# Changes to a nanobody against a sulfur carrier protein

The target was the molybdopterin synthase sulfur carrier subunit from Brockia lithotrophica.

Target sequence: MSASSVRVRLFSAVAERVGAREVEVPYREGITVGEIRSALAERYPEARDLWEVSAFAVDEAYASDEDPVSPGSLVAVIPPVSGG

Starting nanobody, numbered sequentially rather than by an antibody scheme: QVQLQESGGGLVQAGGSLRLSCKASGISVSRYLMTWYRQAPGKERELVALILGGGYTYTVDSVKGRFTISRDNVQNTVYLEMNNLKPEDTAVYYCNALSLRTGDDYWGQGTQVTVSS

Here is the predicted structure of the unmutated complex.
Amino acid sequence: MSASSVRVRLFSAVAERVGAREVEVPYREGITVGEIRSALAERYPEARDLWEVSAFAVDEAYASDEDPVSPGSLVAVIPPVSGG
Amino acid sequence: QVQLQESGGGLVQAGGSLRLSCKASGISVSRYLMTWYRQAPGKERELVALILGGGYTYTVDSVKGRFTISRDNVQNTVYLEMNNLKPEDTAVYYCNALSLRTGDDYWGQGTQVTVSS
Repeated sequence: MSASSVRVRLFSAVAERVGAREVEVPYREGITVGEIRSALAERYPEARDLWEVSAFAVDEAYASDEDPVSPGSLVAVIPPVSGG
Repeated sequence: QVQLQESGGGLVQAGGSLRLSCKASGISVSRYLMTWYRQAPGKERELVALILGGGYTYTVDSVKGRFTISRDNVQNTVYLEMNNLKPEDTAVYYCNALSLRTGDDYWGQGTQVTVSS
């Protein structure tokens, strides 16, 4: 099974700035969350202030930039939590 | 098979409170990104709040401080506690379960919340 891209689901302010709720990043074997973050920042500079501060989630959990992303996975990007 | 069943909606006066429940079967709520959305008549469906399996929560600014999402893994249920309700909160509220492993998602049938003045 081959996946040519990583699907990225965007929430709230991130989705609004990009103008889409889902985008794709080219997949390569061993791609990490950090590489996906960098690719998004380059492709969508209109949300530049959000990429570094947003939570990236894989497998229903917070992910660090070093975490690999499996083929066919969906990555969620959630803007920072506001204080209550 | 996967089912999400929302409950707890109804008619309430402005300033009142409701707690919505989303009972899941066929999945564990702790293994999905669980989200509440709402849709008012004539408007697009909009995000309200979400919770990740690790407990991270996010609530949109328009309801921040008034709505709280939570999860009970024993009951396999996600909640939305809604306080200080306003007429603008009137909508059908939907529960969604999204797998970040596969991209598959599931929707509940919705529960109506009506806030009167």

All structures and shifts in binding described here were computed, not measured.

## Variant 1: p.Leu98Glu and p.Arg101Lys

The p.Leu98Glu, p.Arg101Lys variant was predicted to perform worse than the starting design, which remained the incumbent. In the binder's CDR3, Leu98 had rested against target Arg9 and Leu74, and Arg101 had formed a salt bridge with target Glu60. The variant could not be placed reliably, so neither change could be singled out.

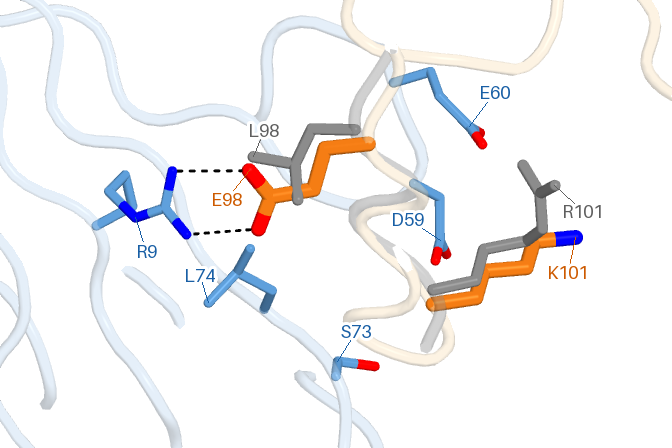
p.Leu98Glu and p.Arg101Lys near target Arg9, Glu60 and Leu74, with old side chains gray, new ones orange and target residues blue. Here and below, any dashes link polar atoms that lie close in one sampled model; the text goes by what most predictions agree on, which may be fewer bonds.

## Variant 2: p.Asp105Glu

By prediction, p.Asp105Glu probably improved binding, and this variant became the incumbent. Asp105 in CDR3 had made no lasting contact, whereas glutamate formed salt bridges with target Arg9 and Arg21. Its extra methylene plausibly brought the charge within reach. Binder Asp61 also gained a hydrogen bond to the backbone of target Ser82.

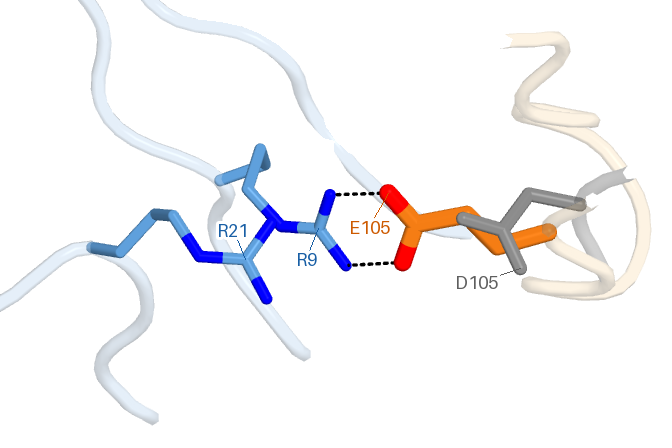
p.Asp105Glu with target Arg9 and Arg21.

## Variant 3: p.Arg31Asn

With p.Arg31Asn, binding was expected to match the incumbent's, and the change was not kept. Arg31 in CDR1 had leaned on target Glu60, which asparagine only grazed. New contacts from binder Leu52 to target Ile78 and binder Leu100 to target Glu60 may have compensated.

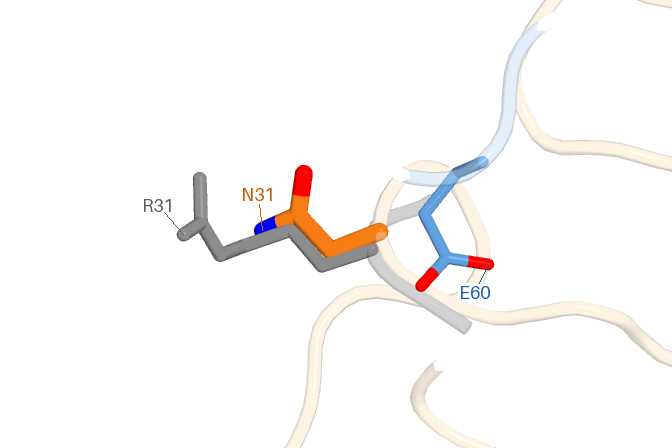
p.Arg31Asn beside target Glu60.

## Variant 4: p.Leu100Lys

After p.Leu100Lys, the binder was predicted to hold on far more loosely than the incumbent, which stayed. Leu100 in CDR3 had nestled among target Ala57, Val58, Leu74 and Ala76, with a main-chain hydrogen bond to Leu74. No dependable pose emerged with lysine, whose charge probably suited this nonpolar patch poorly.

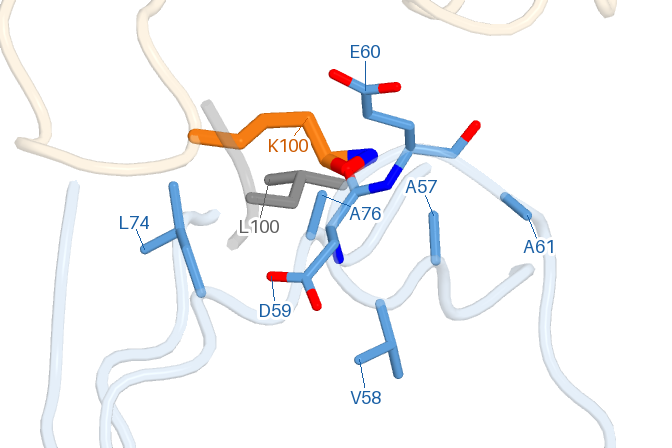
p.Leu100Lys among target Ala57, Val58, Leu74 and Ala76.

## Variant 5: p.Tyr58Phe and p.Gly103Glu

The p.Tyr58Phe, p.Gly103Glu variant performed worse than the incumbent in the modelling and was dropped. Tyr58 in CDR2 had hydrogen-bonded to target Ser12 and lain against Ile78, Pro79 and Val81. Gly103 in CDR3 had brushed target Arg7 and Leu74. With the new placement uncertain, the lost hydroxyl and the added acid both remained possible causes.

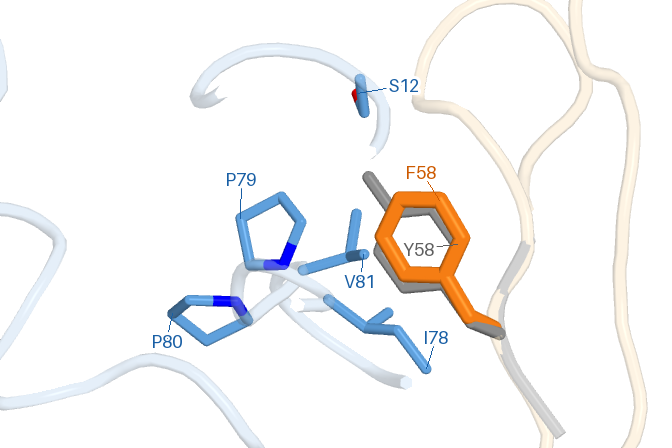
p.Tyr58Phe near target Ser12, Ile78, Pro79 and Val81.

## Variant 6: p.Arg31Asn and p.Gly54Asp

Together, p.Arg31Asn and p.Gly54Asp improved predicted binding, and both were carried forward. Asp54 in CDR2 kept glycine's main-chain hydrogen bond with target Glu60, adding contact with Ala61 and a hydrogen bond to the Tyr62 backbone. Binder Asn31 again only grazed Glu60. The backbones of binder Leu33 and Leu100 gained bonds to Glu60, while framework contacts with target Val81 and Ser82 disappeared. Since p.Arg31Asn alone had been neutral, Asp54 was the likelier source of the gain.

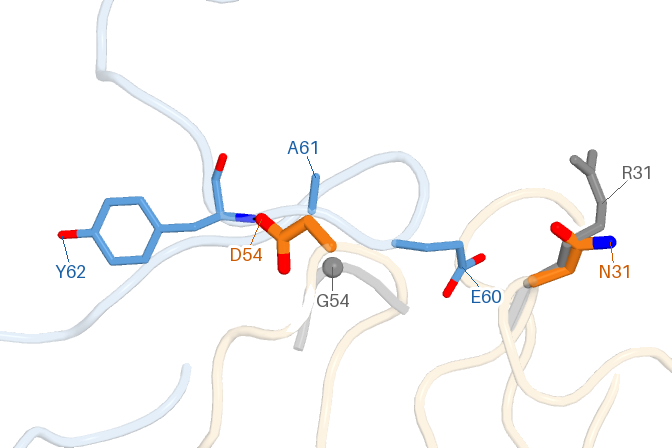
p.Gly54Asp and p.Arg31Asn with target Glu60, Ala61 and Tyr62.

## Variant 7: p.Leu50Met

For p.Leu50Met, binding was expected to be far weaker than the incumbent's, so leucine stayed. Leu50 in CDR2 had pressed against target Phe11 and Ile78. Methionine scarcely reached target Ala55 and Ile78, and the binder sat differently, suggesting that leucine's branched shape mattered beyond its hydrophobicity.

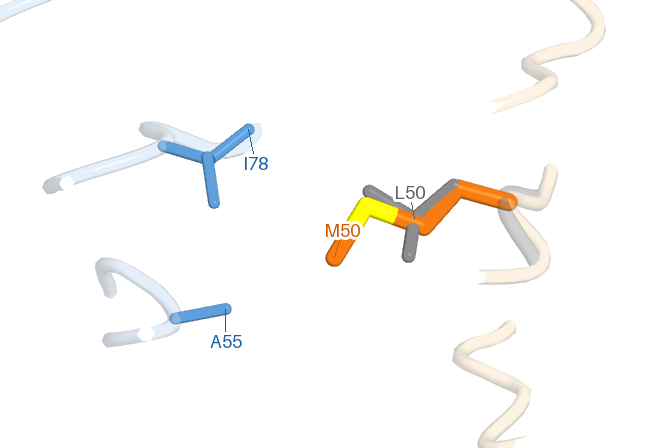
p.Leu50Met near target Ala55 and Ile78, with the old binder laid onto the new pose.

## Variant 8: p.Tyr56Arg and p.Leu98Asp

After p.Tyr56Arg and p.Leu98Asp, the modelled grip was far looser than the incumbent's, and neither was kept. Arg56 in CDR2 met target Tyr62, as tyrosine had. Binder Asp98 still touched target Leu74 and now formed a salt bridge with Arg9, but binder Asp54 lost its bond to Tyr62. The new charge pair apparently could not offset the loss of nonpolar or aromatic surface, though either change could have been responsible.

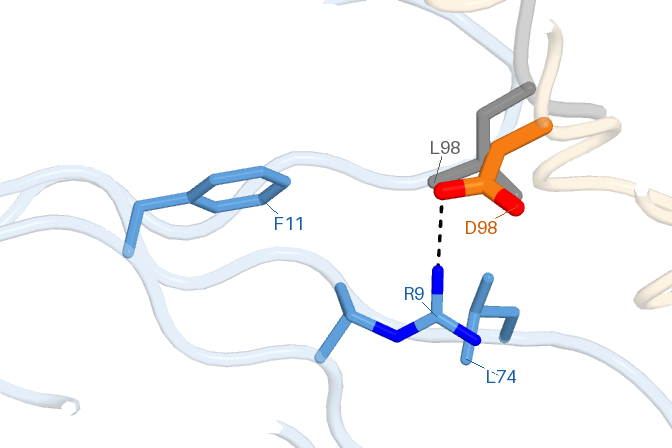
p.Leu98Asp with target Arg9, Phe11 and Leu74.

## Variant 9: p.Asp54Gly and p.Tyr58Lys

The p.Asp54Gly, p.Tyr58Lys variant was computed to perform far worse, leaving the incumbent in place. Restoring binder Gly54 removed its contacts with target Ala61 and Tyr62. Binder Lys58 retained tyrosine's contacts with target Ile78 and Pro80 and hydrogen-bonded to the Pro79 and Pro80 backbones. Losing Asp54 plausibly contributed, although a cost from lysine could not be excluded.

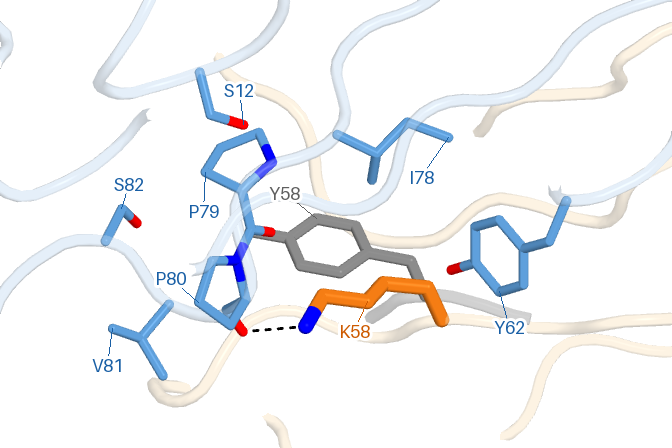
p.Tyr58Lys near target Ile78, Pro79 and Pro80.

## Variant 10: p.Tyr58Asn and p.Glu105Gln

Combining p.Tyr58Asn with p.Glu105Gln greatly impaired predicted binding, and both were discarded. Binder Tyr58 had covered target Ile78, Pro79 and Pro80, and binder Glu105 had paired with target Arg9. Neutral glutamine could not sustain that salt bridge, but without a trustworthy pose the cause remained unresolved.

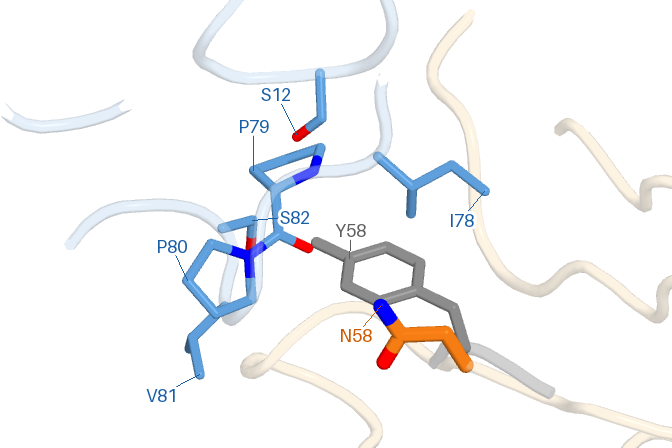
p.Tyr58Asn near target Ile78, Pro79 and Pro80, with the variant laid onto the earlier design's pose.

## Variant 11: p.Tyr58Leu and p.Leu98Gly

With p.Tyr58Leu and p.Leu98Gly, binding was expected to be much weaker, and the incumbent stood. The binder adopted another pose. Its residue 58 left target Ile78, Pro79 and Pro80 for Tyr62, while its residue 98 lost target Arg9 and Leu74 and merely skimmed Phe11. Removing the Leu98 side chain may have unseated CDR3, though this was not tested alone.

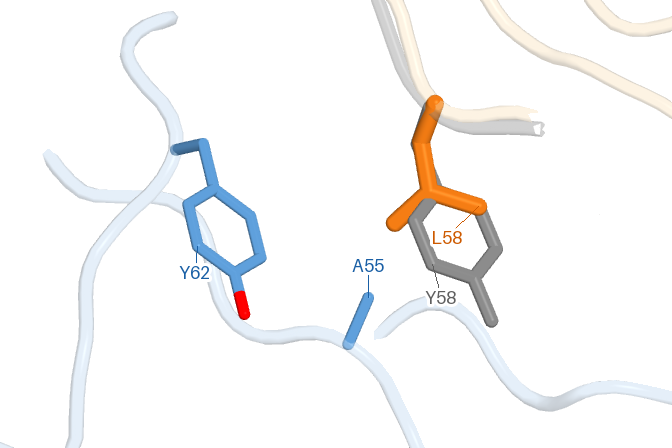
p.Tyr58Leu near target Ala55 and Tyr62, with the old binder laid onto the new pose.

## Variant 12: p.Tyr58Ala

After p.Tyr58Ala, the binder was predicted to hold on about as tightly as the incumbent, which was retained. Tyrosine's packing against target Ile78, Pro79 and Pro80 gave way to faint contact with Ile78, Val81 and Ser82. The contacts did not explain this tolerance. The ring seemed dispensable, casting suspicion on the partner changes in earlier variants without clearing the other replacements at binder position 58.

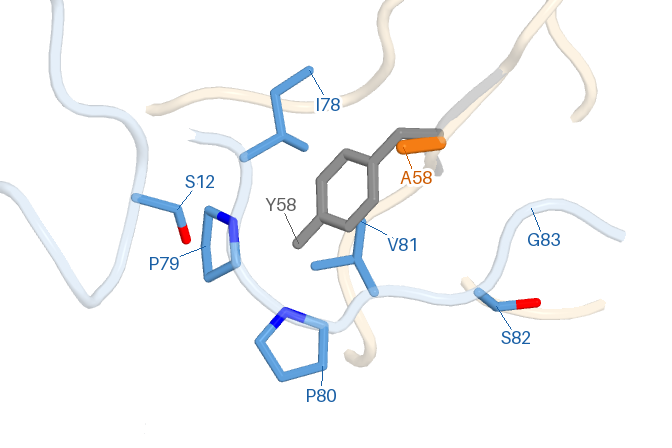
p.Tyr58Ala near target Ile78, Val81 and Ser82.

## Variant 13: p.Tyr56Trp and p.Thr57Ile

The p.Tyr56Trp, p.Thr57Ile variant was predicted to outperform the incumbent and replaced it. In CDR2, Trp56 kept tyrosine's contact with target Tyr62 and also reached Ala55. Binder residue 57 made no steady contact before or after, and binder Tyr58 gained a hydrogen bond to the target Pro79 backbone. The broader ring offered one explanation, but isoleucine might have helped indirectly.

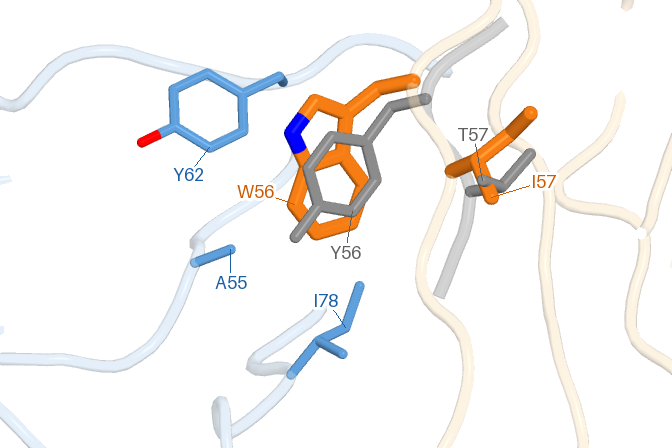
p.Tyr56Trp and p.Thr57Ile with target Ala55, Tyr62 and Ile78.

## Variant 14: p.Leu98Phe and p.Ser99Ile

In the modelling, p.Leu98Phe with p.Ser99Ile severely impaired binding, and neither was adopted. Binder Phe98 preserved contact with target Arg9 and Leu74, while Ile99, like serine, hardly met the target. However, binder Leu100 lost its main-chain bond to Leu74, and binder Arg101 lost its salt bridge with target Glu60. The added bulk may have displaced CDR3.

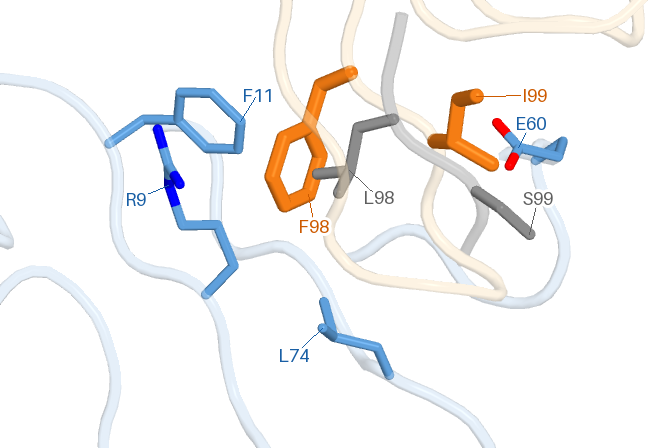
p.Leu98Phe and p.Ser99Ile with target Arg9, Phe11, Glu60 and Leu74.

## Variant 15: p.Asp54Ile and p.Leu100Phe

For p.Asp54Ile with p.Leu100Phe, expected binding was far weaker than the incumbent's, and both were rejected. Binder Ile54 touched target Ala61 and Tyr62 but lacked aspartate's hydrogen bonds. Binder Phe100 occupied leucine's patch and reached target Asp59, yet both it and binder Leu33 lost their backbone bonds to target Glu60. Extra packing apparently did not replace these polar links.

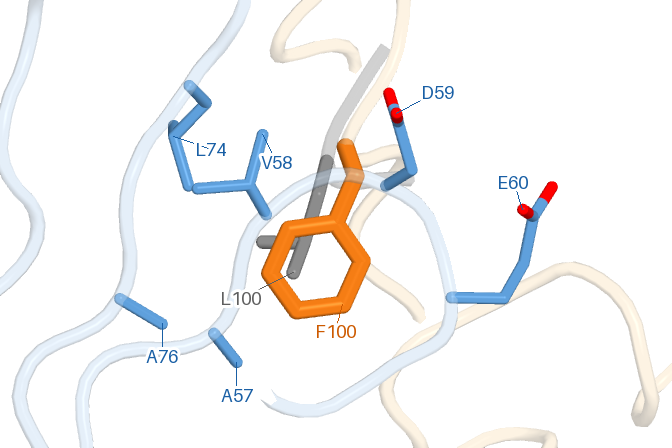
p.Leu100Phe among target Ala57, Asp59, Glu60 and Leu74.

## Variant 16: p.Leu100Phe and p.Gly103Met

After p.Leu100Phe and p.Gly103Met, the predicted hold was far looser, and the incumbent remained. Binder Met103 settled against target Arg7, which glycine had only brushed. Binder Phe100 covered leucine's patch but lost the backbone bonds to target Glu60 and Leu74, and binder Leu33 and Arg101 lost theirs to Glu60. The ring may have been too large, although it was never tried alone.

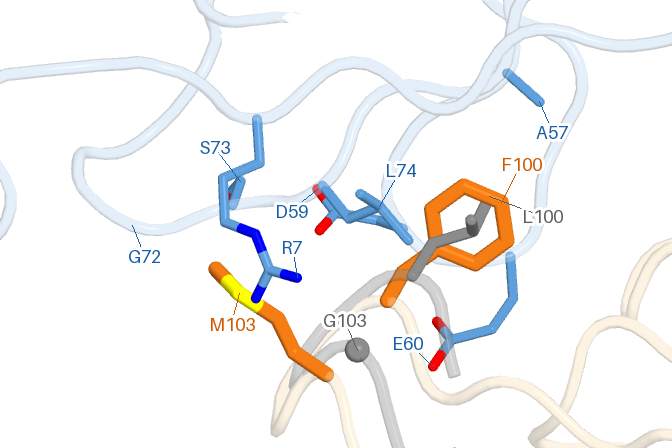
p.Leu100Phe and p.Gly103Met near target Arg7, Glu60 and Leu74.

## The final design and what the target favored

Variant 13 was the overall best, carrying p.Arg31Asn, p.Gly54Asp, p.Tyr56Trp, p.Thr57Ile and p.Asp105Glu. It was predicted to bind far better than the starting design, with moderate confidence in its modelled interface.

Final sequence: QVQLQESGGGLVQAGGSLRLSCKASGISVSNYLMTWYRQAPGKERELVALILGDGWIYTVDSVKGRFTISRDNVQNTVYLEMNNLKPEDTAVYYCNALSLRTGDEYWGQGTQVTVSS

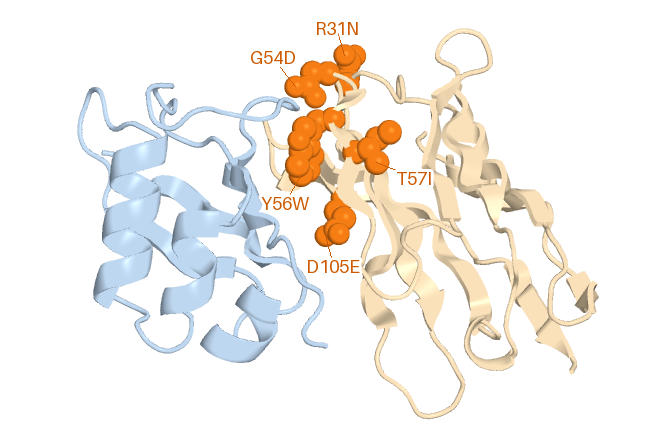
The whole final complex, with the target pale blue, the binder pale orange and side chains that differ from the start as orange spheres.

The predictions favored keeping three binder leucines: Leu50 against target Phe11 and Ile78, Leu98 against target Arg9 and Leu74, and Leu100 among target Ala57, Val58, Leu74 and Ala76. The evidence was most direct for Leu50 and Leu100, each of which was changed alone.

Around this core, they favored binder Glu105 reaching target Arg9, binder Asp54 bonding to the target Tyr62 backbone, and the broad aromatic Trp56, introduced with Ile57, over target Ala55 and Tyr62. Target Glu60 was a polar hub, engaging binder Arg101 and backbone groups from all three CDRs. Binder positions 31 and 58 tolerated asparagine and alanine, respectively.

The predictions disfavored methionine at binder position 50, lysine at 100, and combinations that removed Asp54 or Glu105, put an acid or glycine at 98, or put phenylalanine at 98 or 100. A new salt bridge or extra packing did not ensure a predicted gain, particularly when existing hydrogen bonds were lost.